# Editing a minibinder against a Thermoprotei nucleotidyl transferase domain

The target is the polymerase nucleotidyl transferase domain-containing protein from Thermoprotei.

Target sequence: MLENICRKYRDLKPRLVVLFGSHARGDYTDESDIDILVVSDHVLRDPREAFQQLYDPEEPRVVPIGMNTEVFISKLKRGEPFILEIIEDGKVLCKDPEFHNFILKLYKEVRKNYIRRGRTWIRVNWKNS

Starting binder: SPYLEIEMFNPFGPSNPEPQVFRLSGDDPEKTRKIIKGILDAVKKSENPLELWEEIIKLLEKQDPEKAKEFKEKVKEVLSQ

Predicted starting complex, target first:
């Protein structure tokens, strides 16, 4: 159950937990993984180590991605595609409200630089002189 | 010099796919400005991704066929992501 996901990671005091991928979009099958992002000050910066902190072999369909809070903010500021998609289409399972408000304000500024057409994100940079 | 850069990406999938980047910069400034204007017009008019790509490709084929080929390859890569 999706509600139990936030309880599972309680000891990491996550700032944000987001469902993304096919389950967030609604186009999943019974075979689809449940993709989640866990943003926490206590998640290690190395992605492999972060995954090891979160993965539960008793629930192999839950595929966690862990991201240290500072790493998440840095990637959002750079407009990294994965982060943009998660914020645009993901479903928040739980949050620190102050952190989430901060992220939404930052996203709003970054989002201005992009156009979305279907599933494709497009950024056009140009100069006439 | 005038320049244009289109970054395109579809962020999902099992690997973090690199954005596809199409670039023009101007050995021929008038041609480059014409292409920029045409692409910006296509972005404004198109709401369908196939329509957008087709309009940009048509424009590039008229103005710079080698760059049209390059753009087609990048669109194909993005669509396969």
């Amino acid at each position: 159950m999706l509600e139990n996901i936030c309880r599972k990671y309680r000891d990491l005091k996550p700032r944000l937990v987001v469902l993304f991928g096919s389950h967030a979009r609604g186009d999943y099958t019974d075979e689809s993984d449940i993709d989640i992002l866990v943003v926490s000050d206590h998640v290690l910066r190395d992605p492999r180590e972060a995954f090891q902190q979160l993965y539960d072999p008793e629930e192999p369909r839950v595929v966690p991605i862990g991201m240290n809070t500072e790493v998440f903010i840095s990637k959002l500021k750079r407009g990294e595609p994965f982060i943009l998609e998660i914020i645009e289409d993901g479903k928040v399972l739980c949050k620190d409200p102050e952190f989430h408000n901060f992220i939404l304000k930052l996203y709003k500024e970054v989002r201005k630089n992009y156009i979305r057409r279907g599933r494709t994100w497009i950024r056009v940079n140009w100069k006439n002189s | 010099s005038p320049y244009l850069e289109i970054e395109m990406f579809n962020p999902f999938g099992p690997s973090n796919p690199e954005p596809q980047v199409f670039r023009l910069s101007g050995d021929d400034p008038e041609k480059t400005r014409k292409i920029i204007k045409g692409i910006l017009d296509a972005v404004k008019k198109s709401e369908n991704p196939l329509e957008l790509w087709e309009e940009i490709i048509k424009l590039l084929e008229k103005q710079d066929p080698e760059k049209a080929k390059e753009f087609k390859e990048k669109v194909k890569e993005v669509l396969s992501q």

All structures here are modelled, and every effect on binding is predicted from them rather than measured.

## The binder's strand and helices

With E7Q and W53F, where does predicted binding stand relative to the starting design?

Result: About level, so the start remains the incumbent, the best design so far. On the binder's strand, Gln7 keeps the backbone hydrogen bond to target Arg123 but loses the salt bridge. In the second helix, Phe53 only grazes target Thr120 and Ile122, where the larger tryptophan packed.

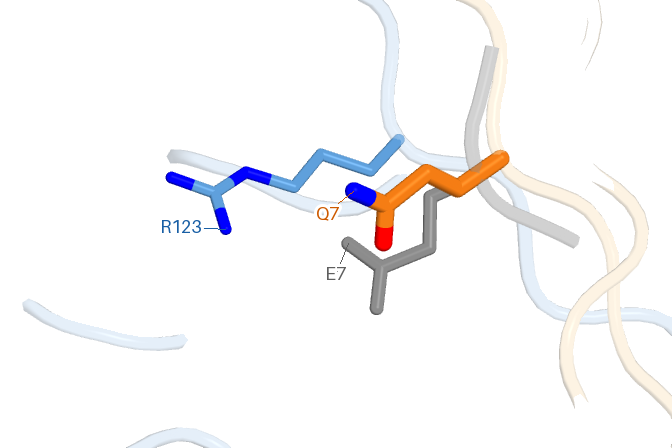
E7Q beside target Arg123, with the old side chain gray, the new one orange and the target blue. Each close-up shows one of several predicted models, with close polar atoms joined by dashes; the discussion ignores those that don't recur across predictions.

Is I36T predicted to disrupt association with the target?

Result: No, association is essentially unaffected, and the incumbent stays. Threonine in the binder's first helix rests against target Trp126 as isoleucine did, suggesting that a smaller branched side chain suffices.

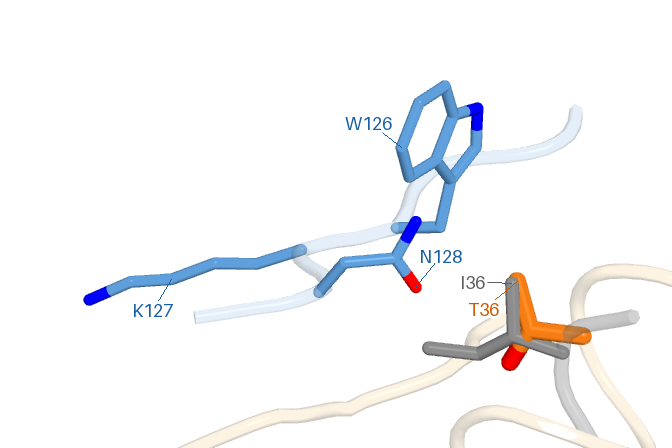
I36T with target Trp126, Lys127 and Asn128.

Does P49H strengthen the binder's modelled hold?

Result: No, it stays roughly where it was, and the edit is dropped. Proline in the binder's second helix touches target Arg117 and Gly118, whereas histidine keeps only the Arg117 contact.

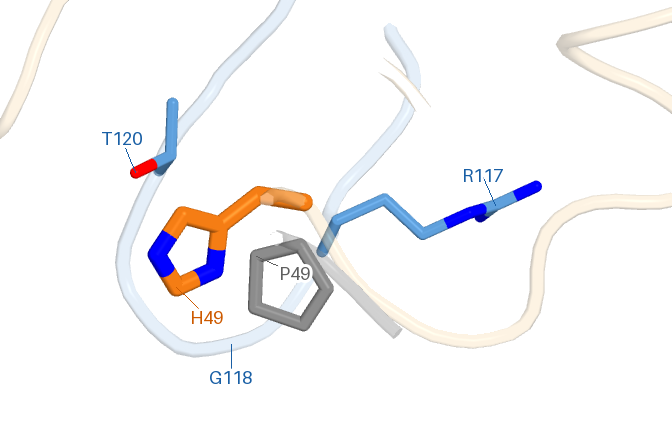
P49H with target Arg117, Gly118 and Thr120.

Where do N10Q and P49D together put predicted binding?

Result: Ahead of the incumbent, and both edits carry forward. The binder's longer Gln10 keeps its loop against target Arg119 and adds a hydrogen bond to target Thr120. Binder Asp49 also bonds to that threonine, which proline's side chain cannot do. Either bond may help, but the design does not separate them.

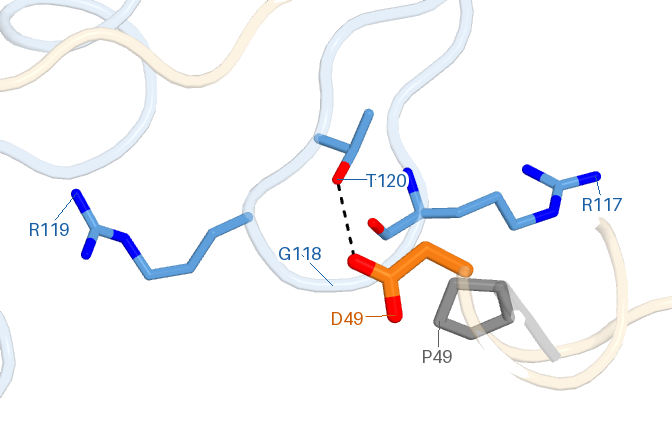
P49D with target Arg117, Gly118, Arg119 and Thr120.

Are M8S and S46H expected to disrupt association?

Result: No, it hardly changes, and neither edit is kept. Binder residue 8 only brushes target Thr120, Trp121 and Ile122, whether methionine or serine. Binder His46 loses serine's side-chain hydrogen bond to target Arg117 but retains the backbone one.

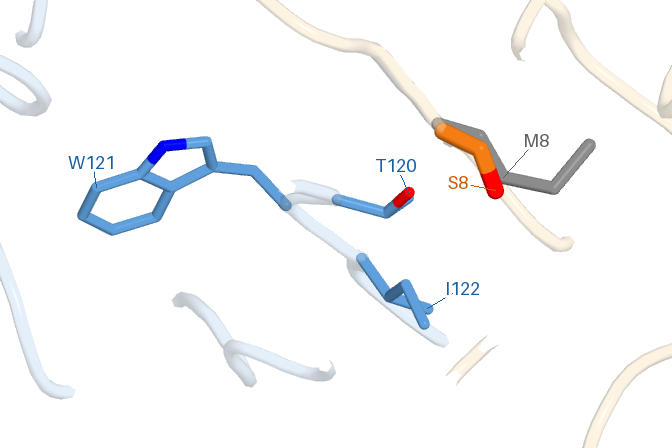
M8S with target Thr120, Trp121 and Ile122.

## The strand and its adjoining loop

Do E5I and M8Y strengthen predicted binding?

Result: No, it gets much weaker, and both are discarded. In the incumbent, Glu5 bonds to target Asn125 through both backbone and side chain, while Met8 makes little contact. Isoleucine cannot form that side-chain bond, but the new complex cannot be modelled reliably, so the cause remains uncertain.

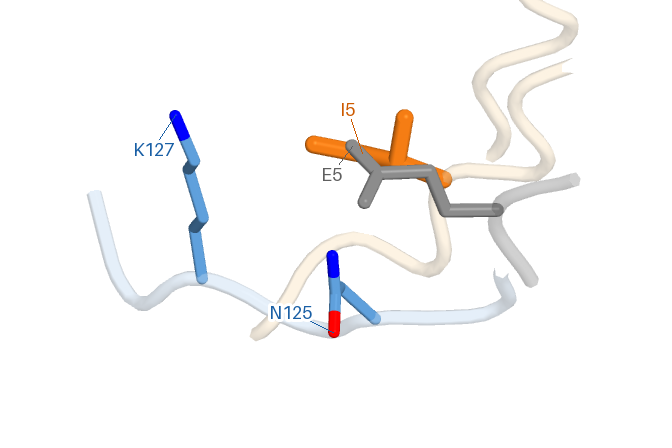
E5I with target Asn125 and Lys127.

How does Y3F compare with the incumbent in computed binding?

Result: About level, so the incumbent stands. Binder Phe3 preserves the packing along target Asn125, Trp126 and Lys127, and the backbone bond to Lys127. Tyrosine's hydroxyl appears dispensable.

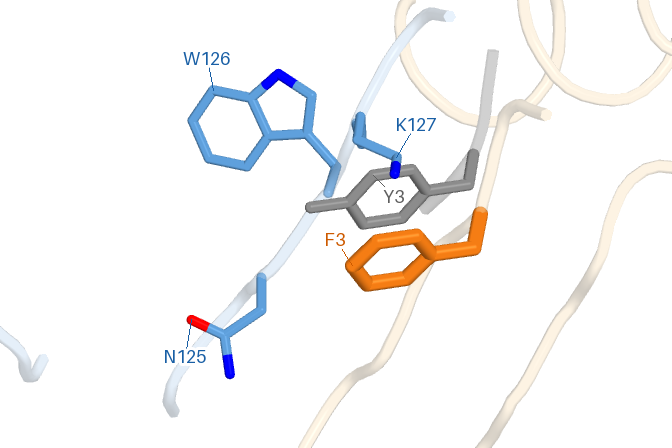
Y3F with target Asn125, Trp126 and Lys127.

Does Q10L disrupt the modelled association?

Result: No, association is strongly promoted, and this design becomes the incumbent. Binder Leu10 gives up the hydrogen bond to target Thr120 and scarcely meets it or Arg119. Farther away, binder Pro2 and Leu4 gain contact with target Trp126 as binder Tyr3 loses it, and binder Glu5 trades its side-chain bond to target Asn125 for contact with Lys127. The local contacts do not explain the gain, though the strand may be settling more favorably.

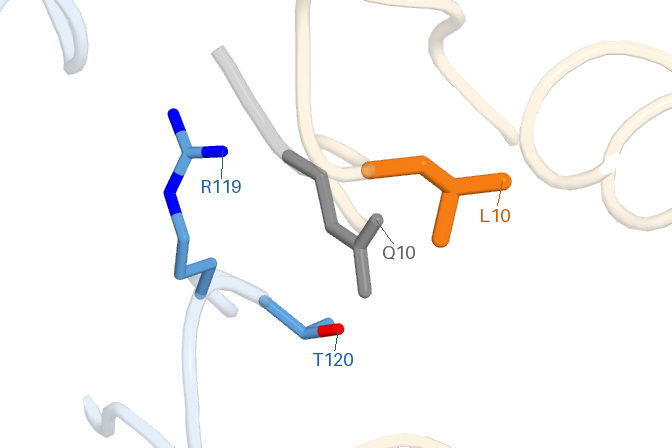
Q10L with target Arg119 and Thr120.

Do L4M and K37L tighten the predicted hold?

Result: No, it stays much the same, and neither is retained. Binder Met4 lies against target Trp126 as leucine did, one hydrophobic side chain standing in for another. Helix position 37 makes no lasting target contact either way.

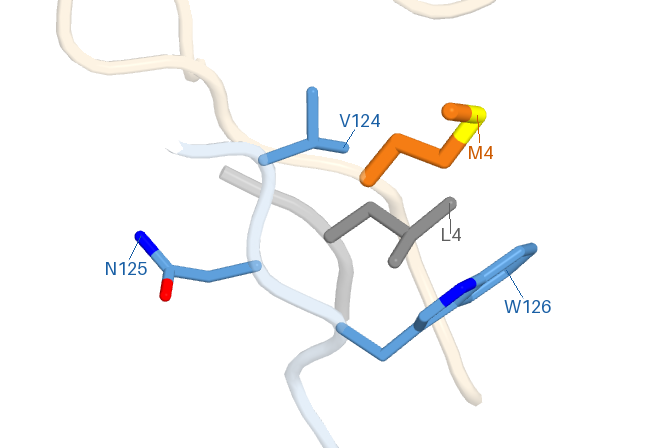
L4M with target Val124, Asn125 and Trp126.

Where does a design with Y3F and V43I stand in predicted binding?

Result: Level with the incumbent, which stays. Binder Phe3 keeps tyrosine's contacts. In the first helix, the larger Ile43 adds packing against target Ile115, Arg117 and Ile122, but the extra contact brings no evident benefit.

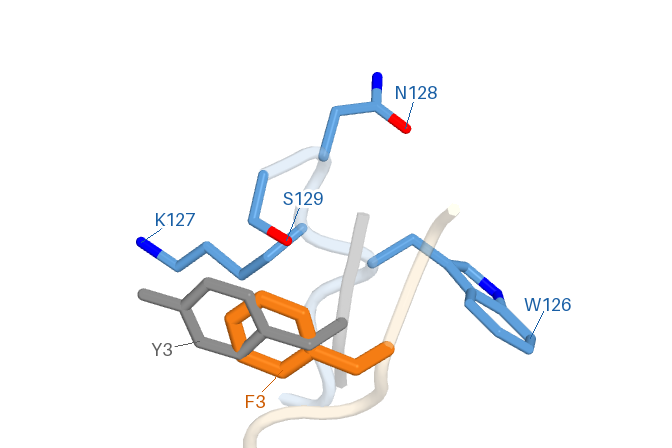
Y3F with target Trp126, Lys127, Asn128 and Ser129.

Are Y3Q and L52A predicted to disrupt association?

Result: Yes, severely, and both are dropped. Binder Gln3 holds onto target Lys127 but loses Ser129. In the second helix, Ala52 still touches target Arg117 but no longer reaches Thr120. The binder shifts, and its Ile6 leaves target Ile122. Losing the ring, the leucine's bulk or both may loosen the fit.

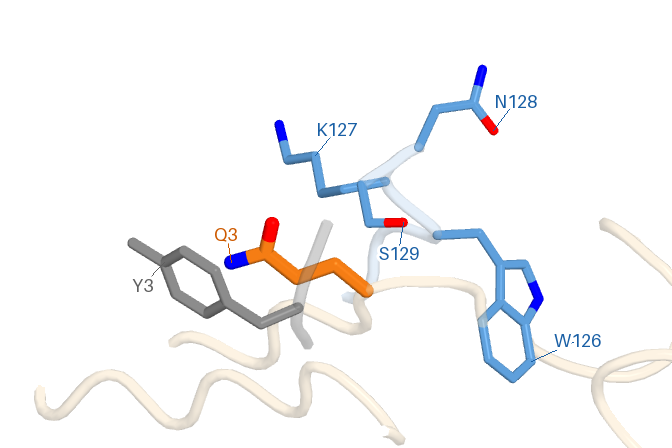
Y3Q with target Trp126, Lys127, Asn128 and Ser129.

Do Y3F and F9Y strengthen computed binding?

Result: No, it becomes far weaker, and the incumbent stays. Binder Tyr9 retains phenylalanine's contacts with target Pro81, Tyr114 and Trp121 but loses Arg123, and binder Phe12 parts from target Glu85. Because Y3F alone was neutral earlier, F9Y is the likelier cause. Its hydroxyl may fit poorly in this largely hydrophobic site.

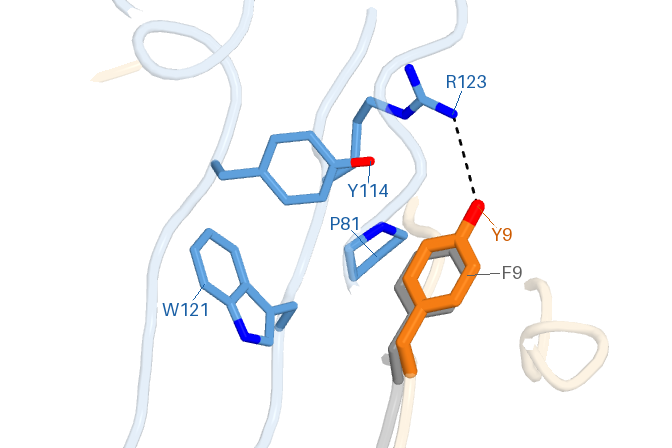
F9Y with target Pro81, Tyr114, Trp121 and Arg123.

Where does L10K leave predicted binding?

Result: Far behind the incumbent, so leucine stays. Neither side chain makes much contact with target Arg119 or Thr120, but lysine brings a positive charge near the arginine, which may repel it. Along the strand, binder Leu4 loses target Trp126, and binder Glu5 loses its salt bridge to target Lys127.

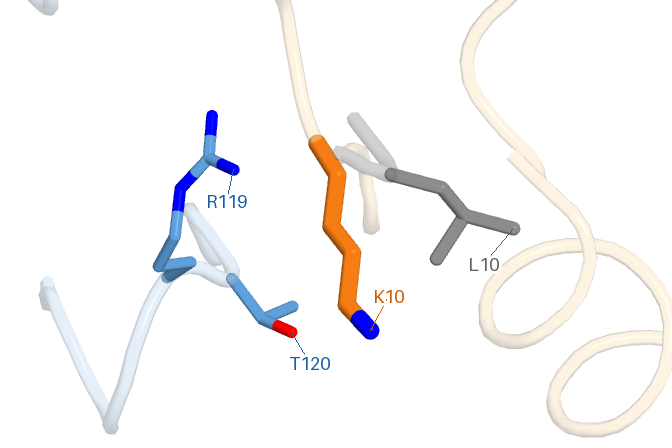
L10K with target Arg119 and Thr120.

Do Y3F and E7F disrupt the modelled association?

Result: No, association is promoted, and both edits enter the incumbent. The binder's strand slides two residues along the target. Phe7 gives up glutamate's salt bridge to target Arg123 and sits among target Pro81, Tyr114, Trp121 and Arg123, where binder Phe9 was. Binder Glu5 takes over the salt bridge, and Phe3 pairs with target Asn125 instead of Lys127. A ring suited to that hydrophobic site plausibly drives the shift, although E7F is not tested alone.

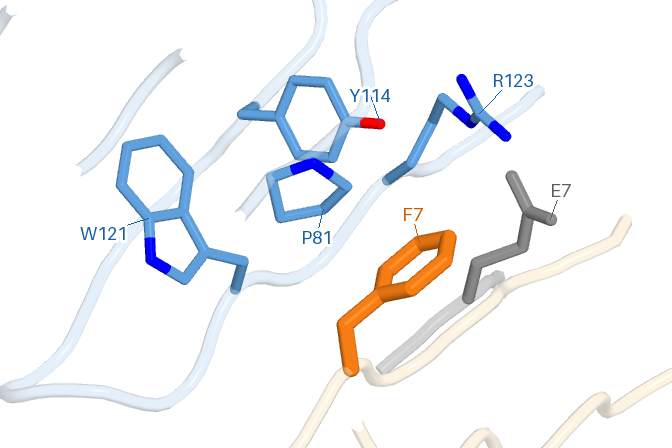
E7F with target Pro81, Tyr114, Trp121 and Arg123, the old binder laid onto the new pose.

## The loop and the first helix

Does L10N strengthen the predicted hold?

Result: No, it stays roughly where it was, and leucine is kept. In the shifted pose, either residue bonds to target Arg119 through the binder's backbone, which may explain why the swap matters little.

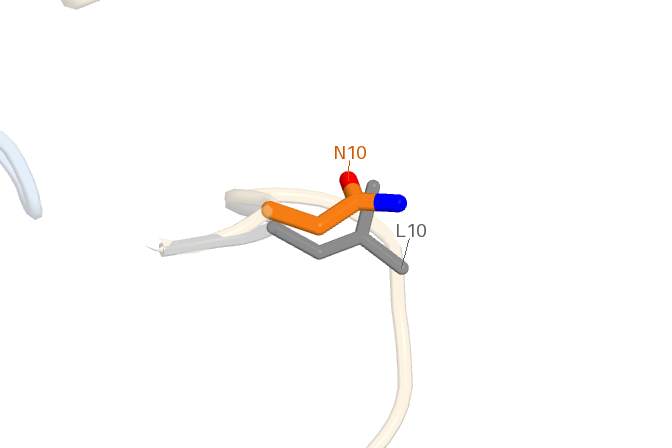
L10N, with no target residue near enough to be drawn.

Where do P14W and L40V place computed binding relative to the incumbent?

Result: Far behind, and neither is kept. Binder Pro14 lightly touches target Arg119, whereas the bulky Trp14 lies against target Ile65 in a different overall pose. Binder Val40 loses leucine's faint contacts with target Ile115, Val124 and Trp126. Either a reshaped loop or reduced helix packing could be responsible.

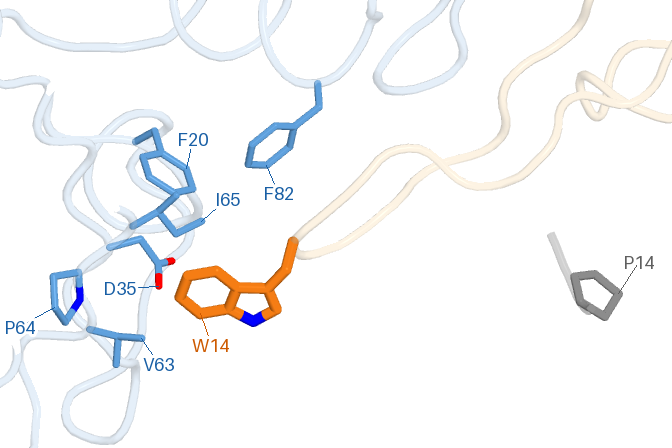
P14W with target Phe20, Asp35, Ile65 and Phe82, the old binder laid onto the new pose.

## The whole interface

The best design overall carries Y3F, E7F, N10L and P49D. It is predicted to bind far better than the start, and its interface is modelled with confidence.

Final binder: SPFLEIFMFLPFGPSNPEPQVFRLSGDDPEKTRKIIKGILDAVKKSENDLELWEEIIKLLEKQDPEKAKEFKEKVKEVLSQ

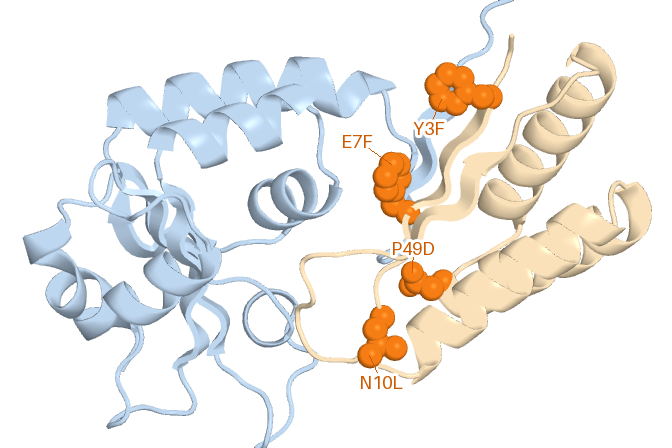
The final complex, with the target pale blue, the binder pale orange and side chains that differ from the start as orange spheres.

The predictions favor a binder whose strand and loop pair backbone to backbone with target Asn125, Arg123, Trp121 and Arg119, here through Phe3, Glu5, Phe7 and Phe9. They favor phenylalanine against target Pro81, Tyr114 and Trp121, with binder Glu5 offering a negative charge to target Arg123. Hydrophobic binder residues Leu4, Ile6 and Ile36 cover target Ile122, Val124 and Trp126. On the second helix, Asp49 supplies a hydrogen-bond acceptor for target Thr120, with Leu52 packed alongside. At binder position 10, leucine beats glutamine in the earlier pose, and asparagine matches leucine in the final one.

The predictions disfavor lysine at binder position 10 in the earlier pose, and probably tyrosine in the site beside target Trp121. They also argue against E5I with M8Y, Y3Q with L52A, and P14W with L40V, each tested only as a pair.